Scientist: The target is acylphosphatase from Lipomyces: MDPLRRIAFEVQGRVQGVGFRRFVERKALSIGDMSGWVLNAKNGAVKGEAQGAADDLERLIEALKSGPFSSRVDKVDYNFIHVISSETGFVIRPGRW
The starting design is an antibody Fv, numbered sequentially along each chain: VH: QVQLQQSGPELVKPGASVKISCKASGYTFTSYYINWVKQRPGQGLEWIGRILPGNGETNYSEKFKGKATLTADKSSSTAYMHLSSLTSVDSAVYFCARPRGRLVTGLALRYWGQGTSVTVSS VL: DILLTQSPAILSVSPGERVSLSCRASQSVSKYLHWYQQRTNGSPRPLIKYIEFSLSGIPSRFSGSGSGTDFTLNINSVESEDIADYFCQQTYSGVYTFGAGTKLELK

Backbone model:
């Protein structure tokens, strides 16, 4: 059985202003009906959380390493965090500092 | 194989109540919302509500508050919908359905039961 | 509740034709718009999730497009097995709603 997991992630590089958040949203929705959020961080990174089946999260992490056409991904950091319930879909959030 | 097996047809009198079952198999029952949908003959679909069997969380369409009560029995992997004070407008086919993703709302309903016909006699 | 208006109510087509089914929402539903097929005496099945993503096993002739309040389901070459009712559904709000459906029929 593929376990349910949640990750927090941060992507560093030339990743803001290049369609990265929309890229993450589209991947999350297409891969496996995952939930979570993504935003532009004050330090120039893209960060968020994603919840889904472990195999689906691995595919999302691989997608984060590539990024959209106009991006340059230097580093992807992630760690496991506690799963939650009642979250609605995957969303782009306003940037936070 | 994910399967949702619903109870058989019901013929009931006005004013009575009915309890429809939806027995789940092939997955971890407690981890997925079970949604309920009404379809009157020749009409579209109406969402009634959902339940998360693992913790009993429910949400209802305002139209069905007071009409429908959703419960789940974890030991038998069975979700139930109780319909009260039946009238002719309650005559319909009722479906249970489950999304693909665990613990998440806002998803399309991937798996559907076969439907349970409820007929309220005049 | 968010109202979904589907048009046309009935669409008569010949095999091989391209058809477009419309769904309009009374307010933005963002990307939370899904399409379902229901054959006579069958249960609904999802075809397209989140406007444009096909579910596994759905023929490539089905596609979805749109944004915000205006959405379209396309069938680029109708086959006889496609005769069914088609429903859009929004899941943006905590109270889901469906459109009234479009009946697709031959000739």
């Amino acid at each position: 059985m593929d376990p349910l997991r949640r990750i927090a992630f941060e992507v560093q590089g030339r990743v803001q202003g290049v369609g990265f958040r929309r890229f993450v949203e589209r991947k999350a929705l297409s891969i496996g009906d995952m939930s979570g959020w993504v935003l532009n961080a004050k330090n120039g990174a893209v960060k968020g959380e994603a919840q889904g089946a472990a195999d689906d999260l691995e595919r999302l992490i691989e997608a984060l390493k590539s990024g959209p056409f106009s991006s340059r991904v230097d580093k992807v950091d992630y760690n496991f965090i506690h799963v939650i319930s009642s979250e609605t879909g995957f969303v782009i959030r306003p940037g936070r500092w | 194989q994910v399967q949702l097996q619903q109870s058989g047809p019901e013929l009931v009198k006005p004013g009575a109540s009915v309890k429809i079952s939806c027995k789940a198999s092939g997955y971890t029952f407690t981890s997925y919302y079970i949604n309920w949908v009404k379809q009157r003959p020749g009409q579209g679909l109406e969402w009634i509500g959902r339940i998360l069997p693992g913790n009993g969380e429910t949400n209802y369409s305002e139209k069905f508050k007071g009409k429908a009560t959703l419960t789940a029995d974890k030991s038998s992997s069975t979700a139930y919908m109780h319909l009260s004070s039946l009238t002719s407008v309650d005559s319909a086919v009722y479906f249970c359905a489950r999304p693909r993703g665990r613990l998440v709302t806002g998803l399309a309903l991937r798996y559907w039961g076969q439907g349970t016909s409820v007929t309220v006699s005049s | 509740d968010i109202l979904l208006t589907q048009s046309p109510a009935i669409l008569s087509v010949s095999p091989g034709e391209r058809v477009s089914l419309s769904c309009r929402a009374s307010q933005s539903v963002s990307k939370y718009l899904h399409w379902y097929q229901q054959r006579t005496n069958g249960s609904p099945r999802p075809l397209i999730k989140y406007i444009e993503f096909s579910l596994s096993g759905i023929p490539s002739r089905f596609s979805g497009s749109g944004s915000g309040t205006d959405f379209t389901l396309n069938i680029n070459s109708v086959e006889s097995e496609d005769i069914a009712d088609y429903f859009c559904q929004q899941t943006y709000s905590g109270v889901y709603t469906f459109g009234a459906g479009t009946k697709l029929e031959l000739k």
How does it sit?

Colleague: The structures and binding effects are all computed, so they may be mistaken. Heavy CDR-H3 lies across the target's N-terminus, Asp33 and Ser85 to Gly89, with heavy Arg100 forming a salt bridge to target Asp56. Light CDR-L2 covers the target helix bearing Arg26, Leu29 and Ser30.

Scientist: Would valine in place of light Tyr50 change binding?

Colleague: Yes, it is predicted to be much weaker. The tyrosine rests against target Leu29, and the mutant has no reliable placement. Valine is probably too short to cover that leucine.

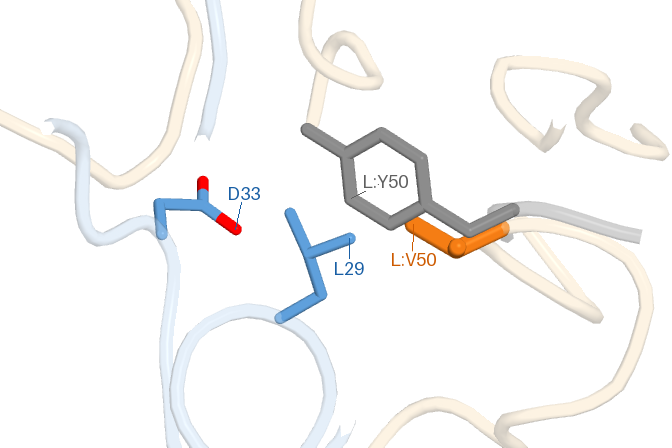
Valine at light 50 near target Leu29 and Asp33, with the old side chain gray, the new orange and target residues blue. Each close-up shows one of several predicted models, with close polar atoms joined by dashes; the discussion ignores those that don't recur across predictions.

Scientist: Does histidine in place of heavy Tyr33 make a better binder?

Colleague: No, a far worse one, by prediction. This CDR-H1 tyrosine hydrogen-bonds to target Ser86. The mutant's position is uncertain, perhaps because histidine lacks the reach.

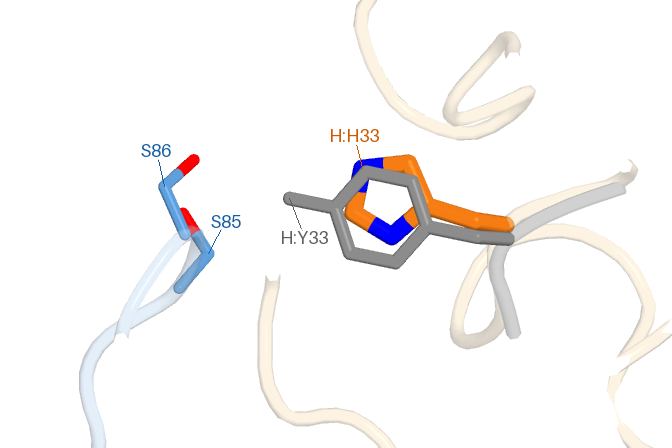
Histidine at heavy 33, overlaid on the parent's pose, near target Ser85 and Ser86.

Scientist: Are histidine in place of heavy Arg100, threonine in place of light Lys49 and leucine in place of light Tyr50 together an upgrade or a downgrade?

Colleague: A large predicted downgrade. The parent's salt bridges from Arg100 to target Asp56 and from Lys49 to target Asp33 lose their positive partners, and target Leu29 loses its tyrosine. No dependable complex emerges, and the blame can't be divided.

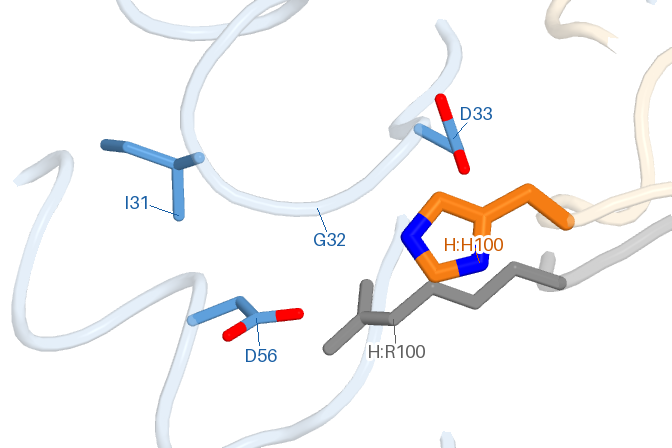
Histidine at heavy 100, overlaid on the parent's pose, near target Ile31, Gly32, Asp33 and Asp56.

Scientist: Is glutamine in place of heavy Leu52 worse than the parent?

Colleague: Yes, its modelled binding is worse. This CDR-H2 leucine only grazes target Ser85, yet the mutant has no clear placement. So faint a contact doesn't explain the loss.

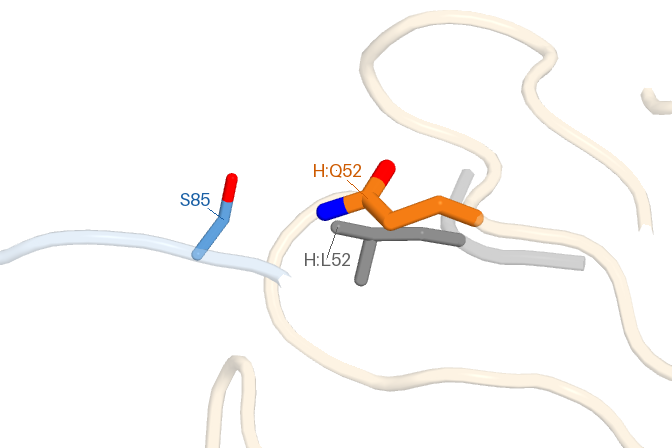
Glutamine at heavy 52 near target Ser85.

Scientist: Does glycine in place of light Ser93 weaken or strengthen the association?

Colleague: It strengthens it in the prediction, and this mutant becomes the parent. Neither residue keeps contact with the target. Glycine may let CDR-L3 bend more favorably, but that is conjecture.

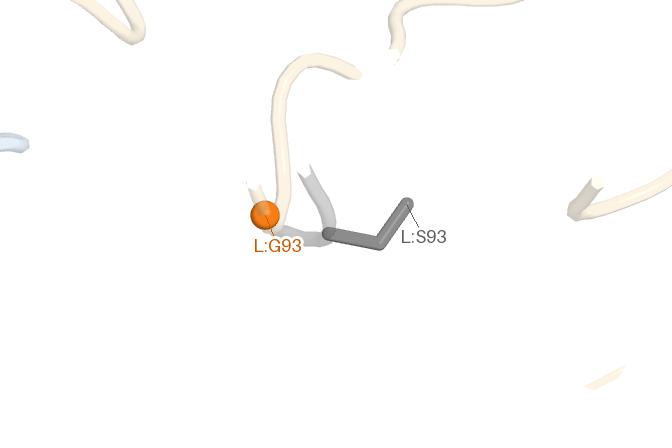
Glycine at light 93, with no target residue close enough to draw.

Scientist: Should I expect threonine in place of light Lys49 to leave binding intact?

Colleague: Yes, expect it about intact. In the current parent, this framework lysine merely brushes target Leu29, Ser30, Gly32 and Asp33. Threonine makes no lasting contact, and heavy Leu107 comes off target Asp33. The charge seems dispensable here, though the parent keeps its lysine.

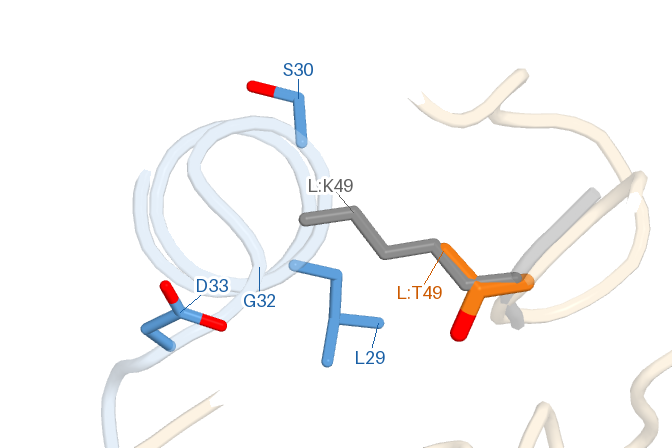
Threonine at light 49 near target Leu29, Ser30, Gly32 and Asp33.

Scientist: Would phenylalanine in place of heavy Val104 bind any differently?

Colleague: Yes, much more weakly, as modelled. Valine nestles against target Ser35, whereas the mutant finds no convincing fit. The ring probably needs more room than this spot offers.

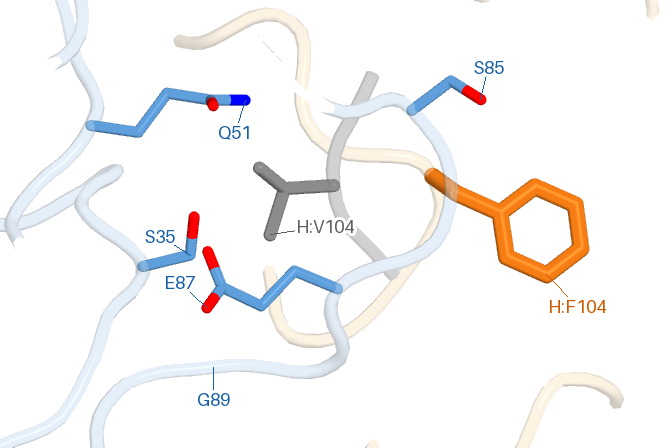
Phenylalanine at heavy 104 near target Ser35, Gln51, Ser85, Glu87 and Gly89.

Scientist: Do alanine in place of heavy Leu52, leucine in place of heavy Gly101 and arginine in place of light Tyr32 improve the binder?

Colleague: No, they make it far worse in the prediction. In the parent, Leu52 skims target Ser85, Gly101 skims target Asp33, and Tyr32 lies against target Gly89. The mutant can't be placed with confidence; crowding or lost packing could be responsible.

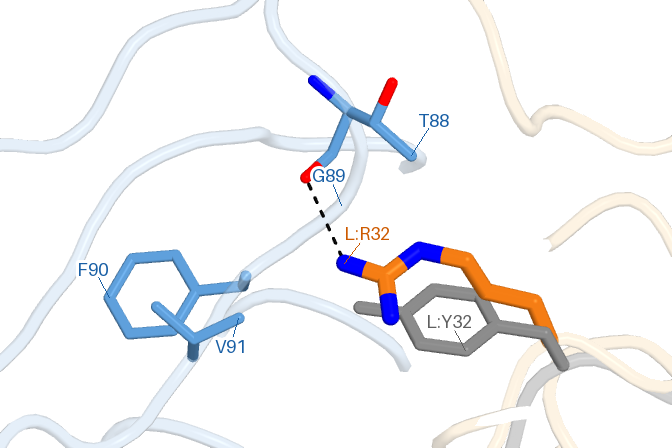
Arginine at light 32 near target Thr88, Gly89, Phe90 and Val91.

Scientist: Is lysine in place of heavy Gly101 an upgrade or a downgrade?

Colleague: A steep computed downgrade. Glycine just reaches target Asp33, which might suit a positive charge, but the mutant's placement is unresolved. The loop may need glycine's small size or backbone freedom.

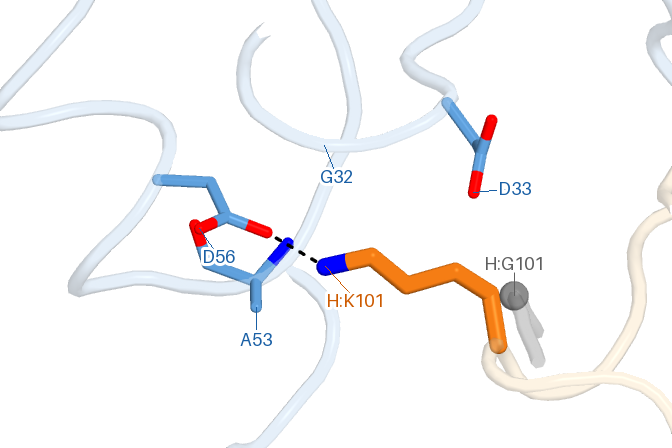
Lysine at heavy 101 near target Gly32, Asp33, Ala53 and Asp56.

Scientist: Is tyrosine in place of light Phe53 worse at binding?

Colleague: Yes, it is predicted to be worse. Both rings sit against target Leu29 and Ser30, so the contacts don't explain it. The added hydroxyl may shed water without finding a partner.

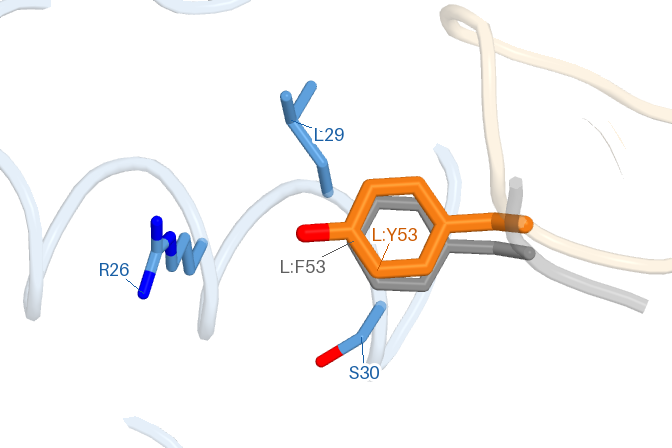
Tyrosine at light 53 near target Arg26, Leu29 and Ser30.

Scientist: Do asparagine in place of heavy Thr105, tyrosine in place of heavy Leu107 and methionine in place of light Glu52 weaken or strengthen the association?

Colleague: They weaken it greatly in the model. Thr105 hydrogen-bonds to target Thr88 and, backbone to backbone, to Glu87 and Gly89. Leu107 leans on target Asp33, and Glu52 forms a salt bridge with target Arg26, which methionine cannot do. The mutant has no trustworthy arrangement, and no single substitution can be blamed.

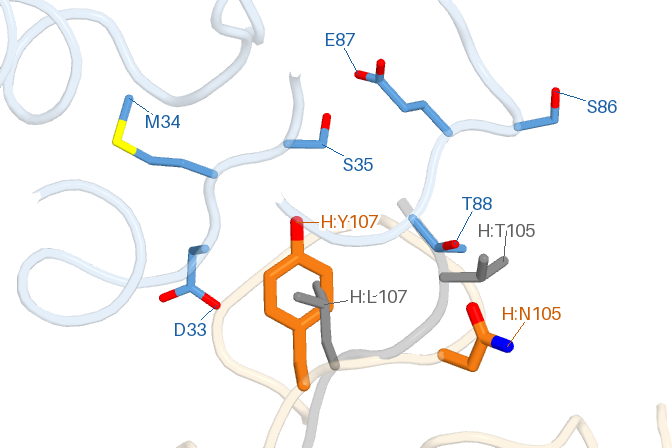
Asparagine at heavy 105 and tyrosine at heavy 107 near target Asp33 to Ser35 and Ser86 to Thr88.

Scientist: Should I expect lysine in place of heavy Leu107 to change binding?

Colleague: Yes, expect a change much for the worse. Leucine packs against target Asp33, and with lysine no firm placement appears. Despite the nearby acid, this position seems to need nonpolar packing.

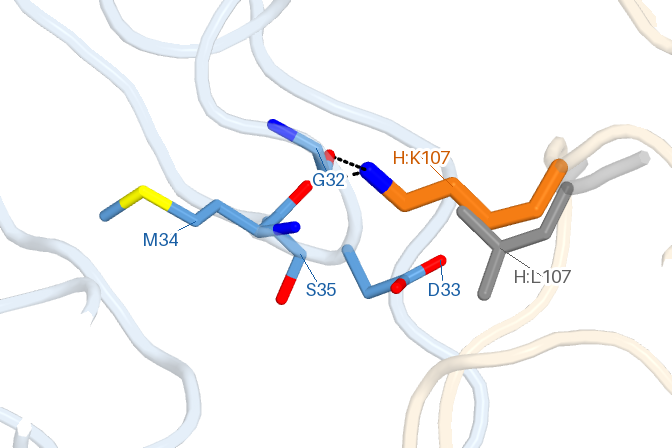
Lysine at heavy 107 near target Gly32, Asp33, Met34 and Ser35.

Scientist: Would tyrosine in place of heavy Thr105 bind any differently?

Colleague: Yes, far more weakly, by prediction. Threonine hydrogen-bonds along the target's Glu87 to Gly89, while the mutant's location is doubtful. A bulky ring probably prevents that close approach.

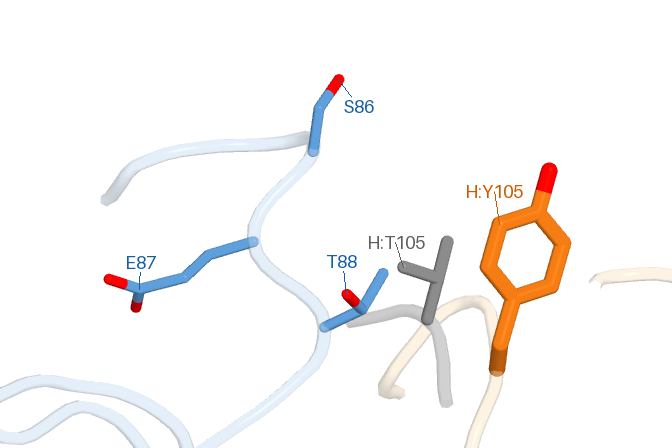
Tyrosine at heavy 105 near target Ser86, Glu87 and Thr88.

Scientist: Does proline in place of heavy Ala108 make a better binder?

Colleague: Yes, a far better one as computed, and it becomes the parent. Neither residue steadily touches the target, but heavy Arg102 gains packing against target Met1. Proline restricts the backbone and may hold CDR-H3 in a suitable shape.

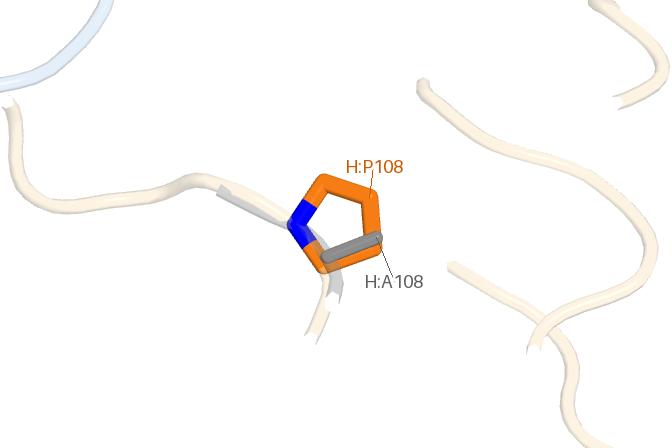
Proline at heavy 108, with no target residue close enough to draw.

Scientist: Is glycine in place of heavy Thr105 an upgrade or a downgrade?

Colleague: Neither; a predicted sideways move, so the parent stays. The hydrogen bonds to target Glu87, Thr88 and Gly89 give way to a faint touch on Thr88, and the binder shifts. Heavy Tyr33 loses its bond to target Ser86, and heavy Arg102 leaves target Met1 and Leu4. Apparently in compensation, heavy Leu103 meets target Asp33 and heavy Arg100 regains its salt bridge to target Asp56, albeit near the positive Arg59.

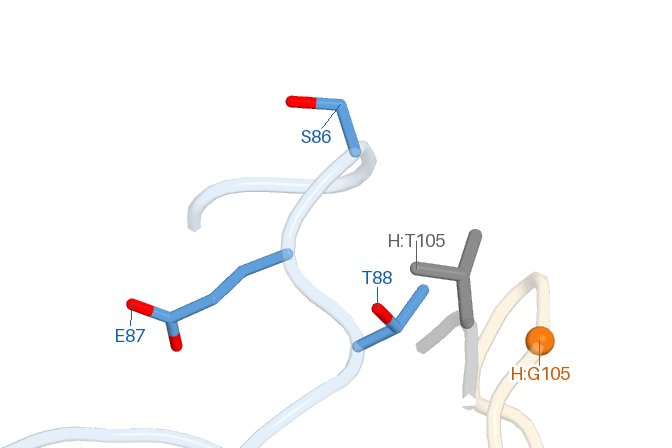
Glycine at heavy 105 near target Ser86, Glu87 and Thr88.

Scientist: Is a mutant with glycine in place of heavy Thr105, isoleucine in place of heavy Leu107 and valine in place of light Leu55 worse than the parent?

Colleague: No, it is predicted to be better, and becomes the parent. Position 105 again loses its hydrogen bonds, isoleucine keeps the packing on target Asp33, and light 55 makes no steady contact either way. As the binder shifts, heavy Arg100 pairs with target Asp56 near Arg59, and heavy Arg102 trades target Met1 for Pro3. Heavy Tyr33 and Leu103 let go of target Ser86 and Ser85, respectively. Glycine alone is neutral, so the gain presumably involves one or both of the other substitutions.

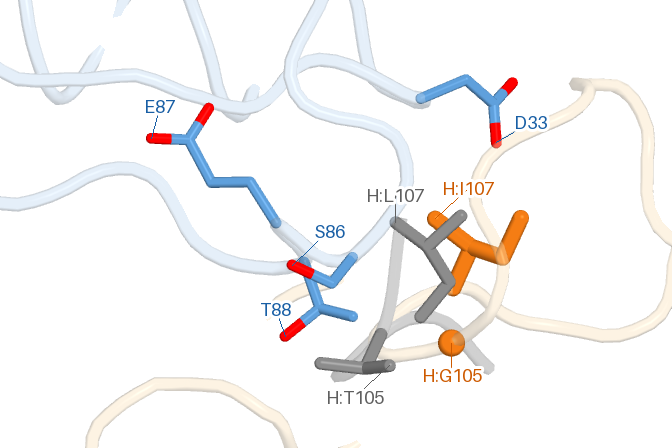
Glycine at heavy 105 and isoleucine at heavy 107 near target Asp33, Ser86, Glu87 and Thr88.

Scientist: Does glycine in place of heavy Thr28 weaken or strengthen the association?

Colleague: Neither, in the model, so the parent stands. This CDR-H1 threonine's glancing contact with target Met1 disappears, as does heavy Leu103's packing on target Leu4, apparently at little cost.

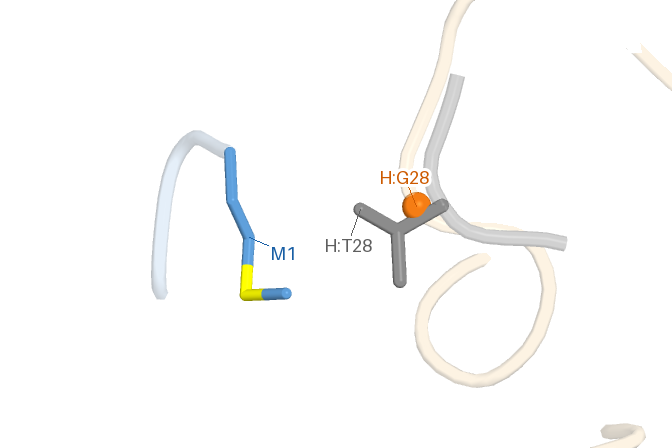
Glycine at heavy 28 near target Met1.

Scientist: Which design is best overall?

Colleague: The one carrying heavy Gly105, Ile107 and Pro108 with light Val55 and Gly93. It has a confidently modelled interface and is predicted to bind far better than the start: VH: QVQLQQSGPELVKPGASVKISCKASGYTFTSYYINWVKQRPGQGLEWIGRILPGNGETNYSEKFKGKATLTADKSSSTAYMHLSSLTSVDSAVYFCARPRGRLVGGIPLRYWGQGTSVTVSS VL: DILLTQSPAILSVSPGERVSLSCRASQSVSKYLHWYQQRTNGSPRPLIKYIEFSVSGIPSRFSGSGSGTDFTLNINSVESEDIADYFCQQTYGGVYTFGAGTKLELK

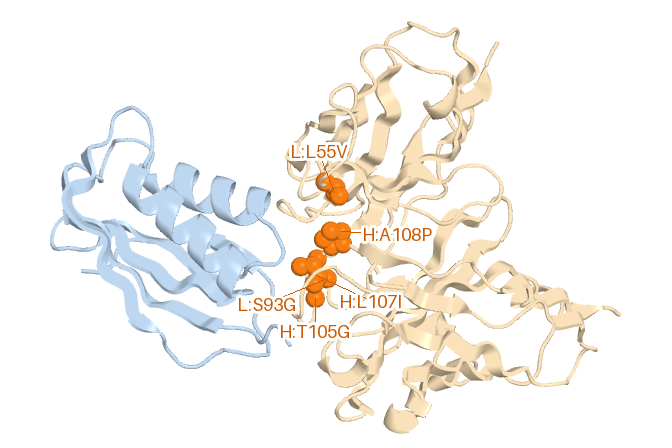
The final complex, with the target pale blue, the binder pale orange and side chains differing from the start as orange spheres.

Scientist: What does this target want from a binder?

Colleague: On the target's helix, the predictions favor aromatic cover for Leu29 from light Tyr50 and Phe53, with light Glu52 opposite Arg26. Light Tyr32 bonds to the backbone of target Phe90. In CDR-H3, they favor positive heavy Arg100 against target Asp33 and Asp56, heavy Arg102 at the target's N-terminus, and aliphatic side chains at heavy 103, 104 and 107. Proline at heavy 108 and glycine at light 93 help without steady contact, perhaps through loop shape.

They disfavor aromatic bulk at heavy 104 or 105, and lysine at heavy 101 or 107 despite the neighboring acid. They also argue against shortening light Tyr50 or heavy Tyr33, making heavy Leu52 polar, or adding a hydroxyl to light Phe53.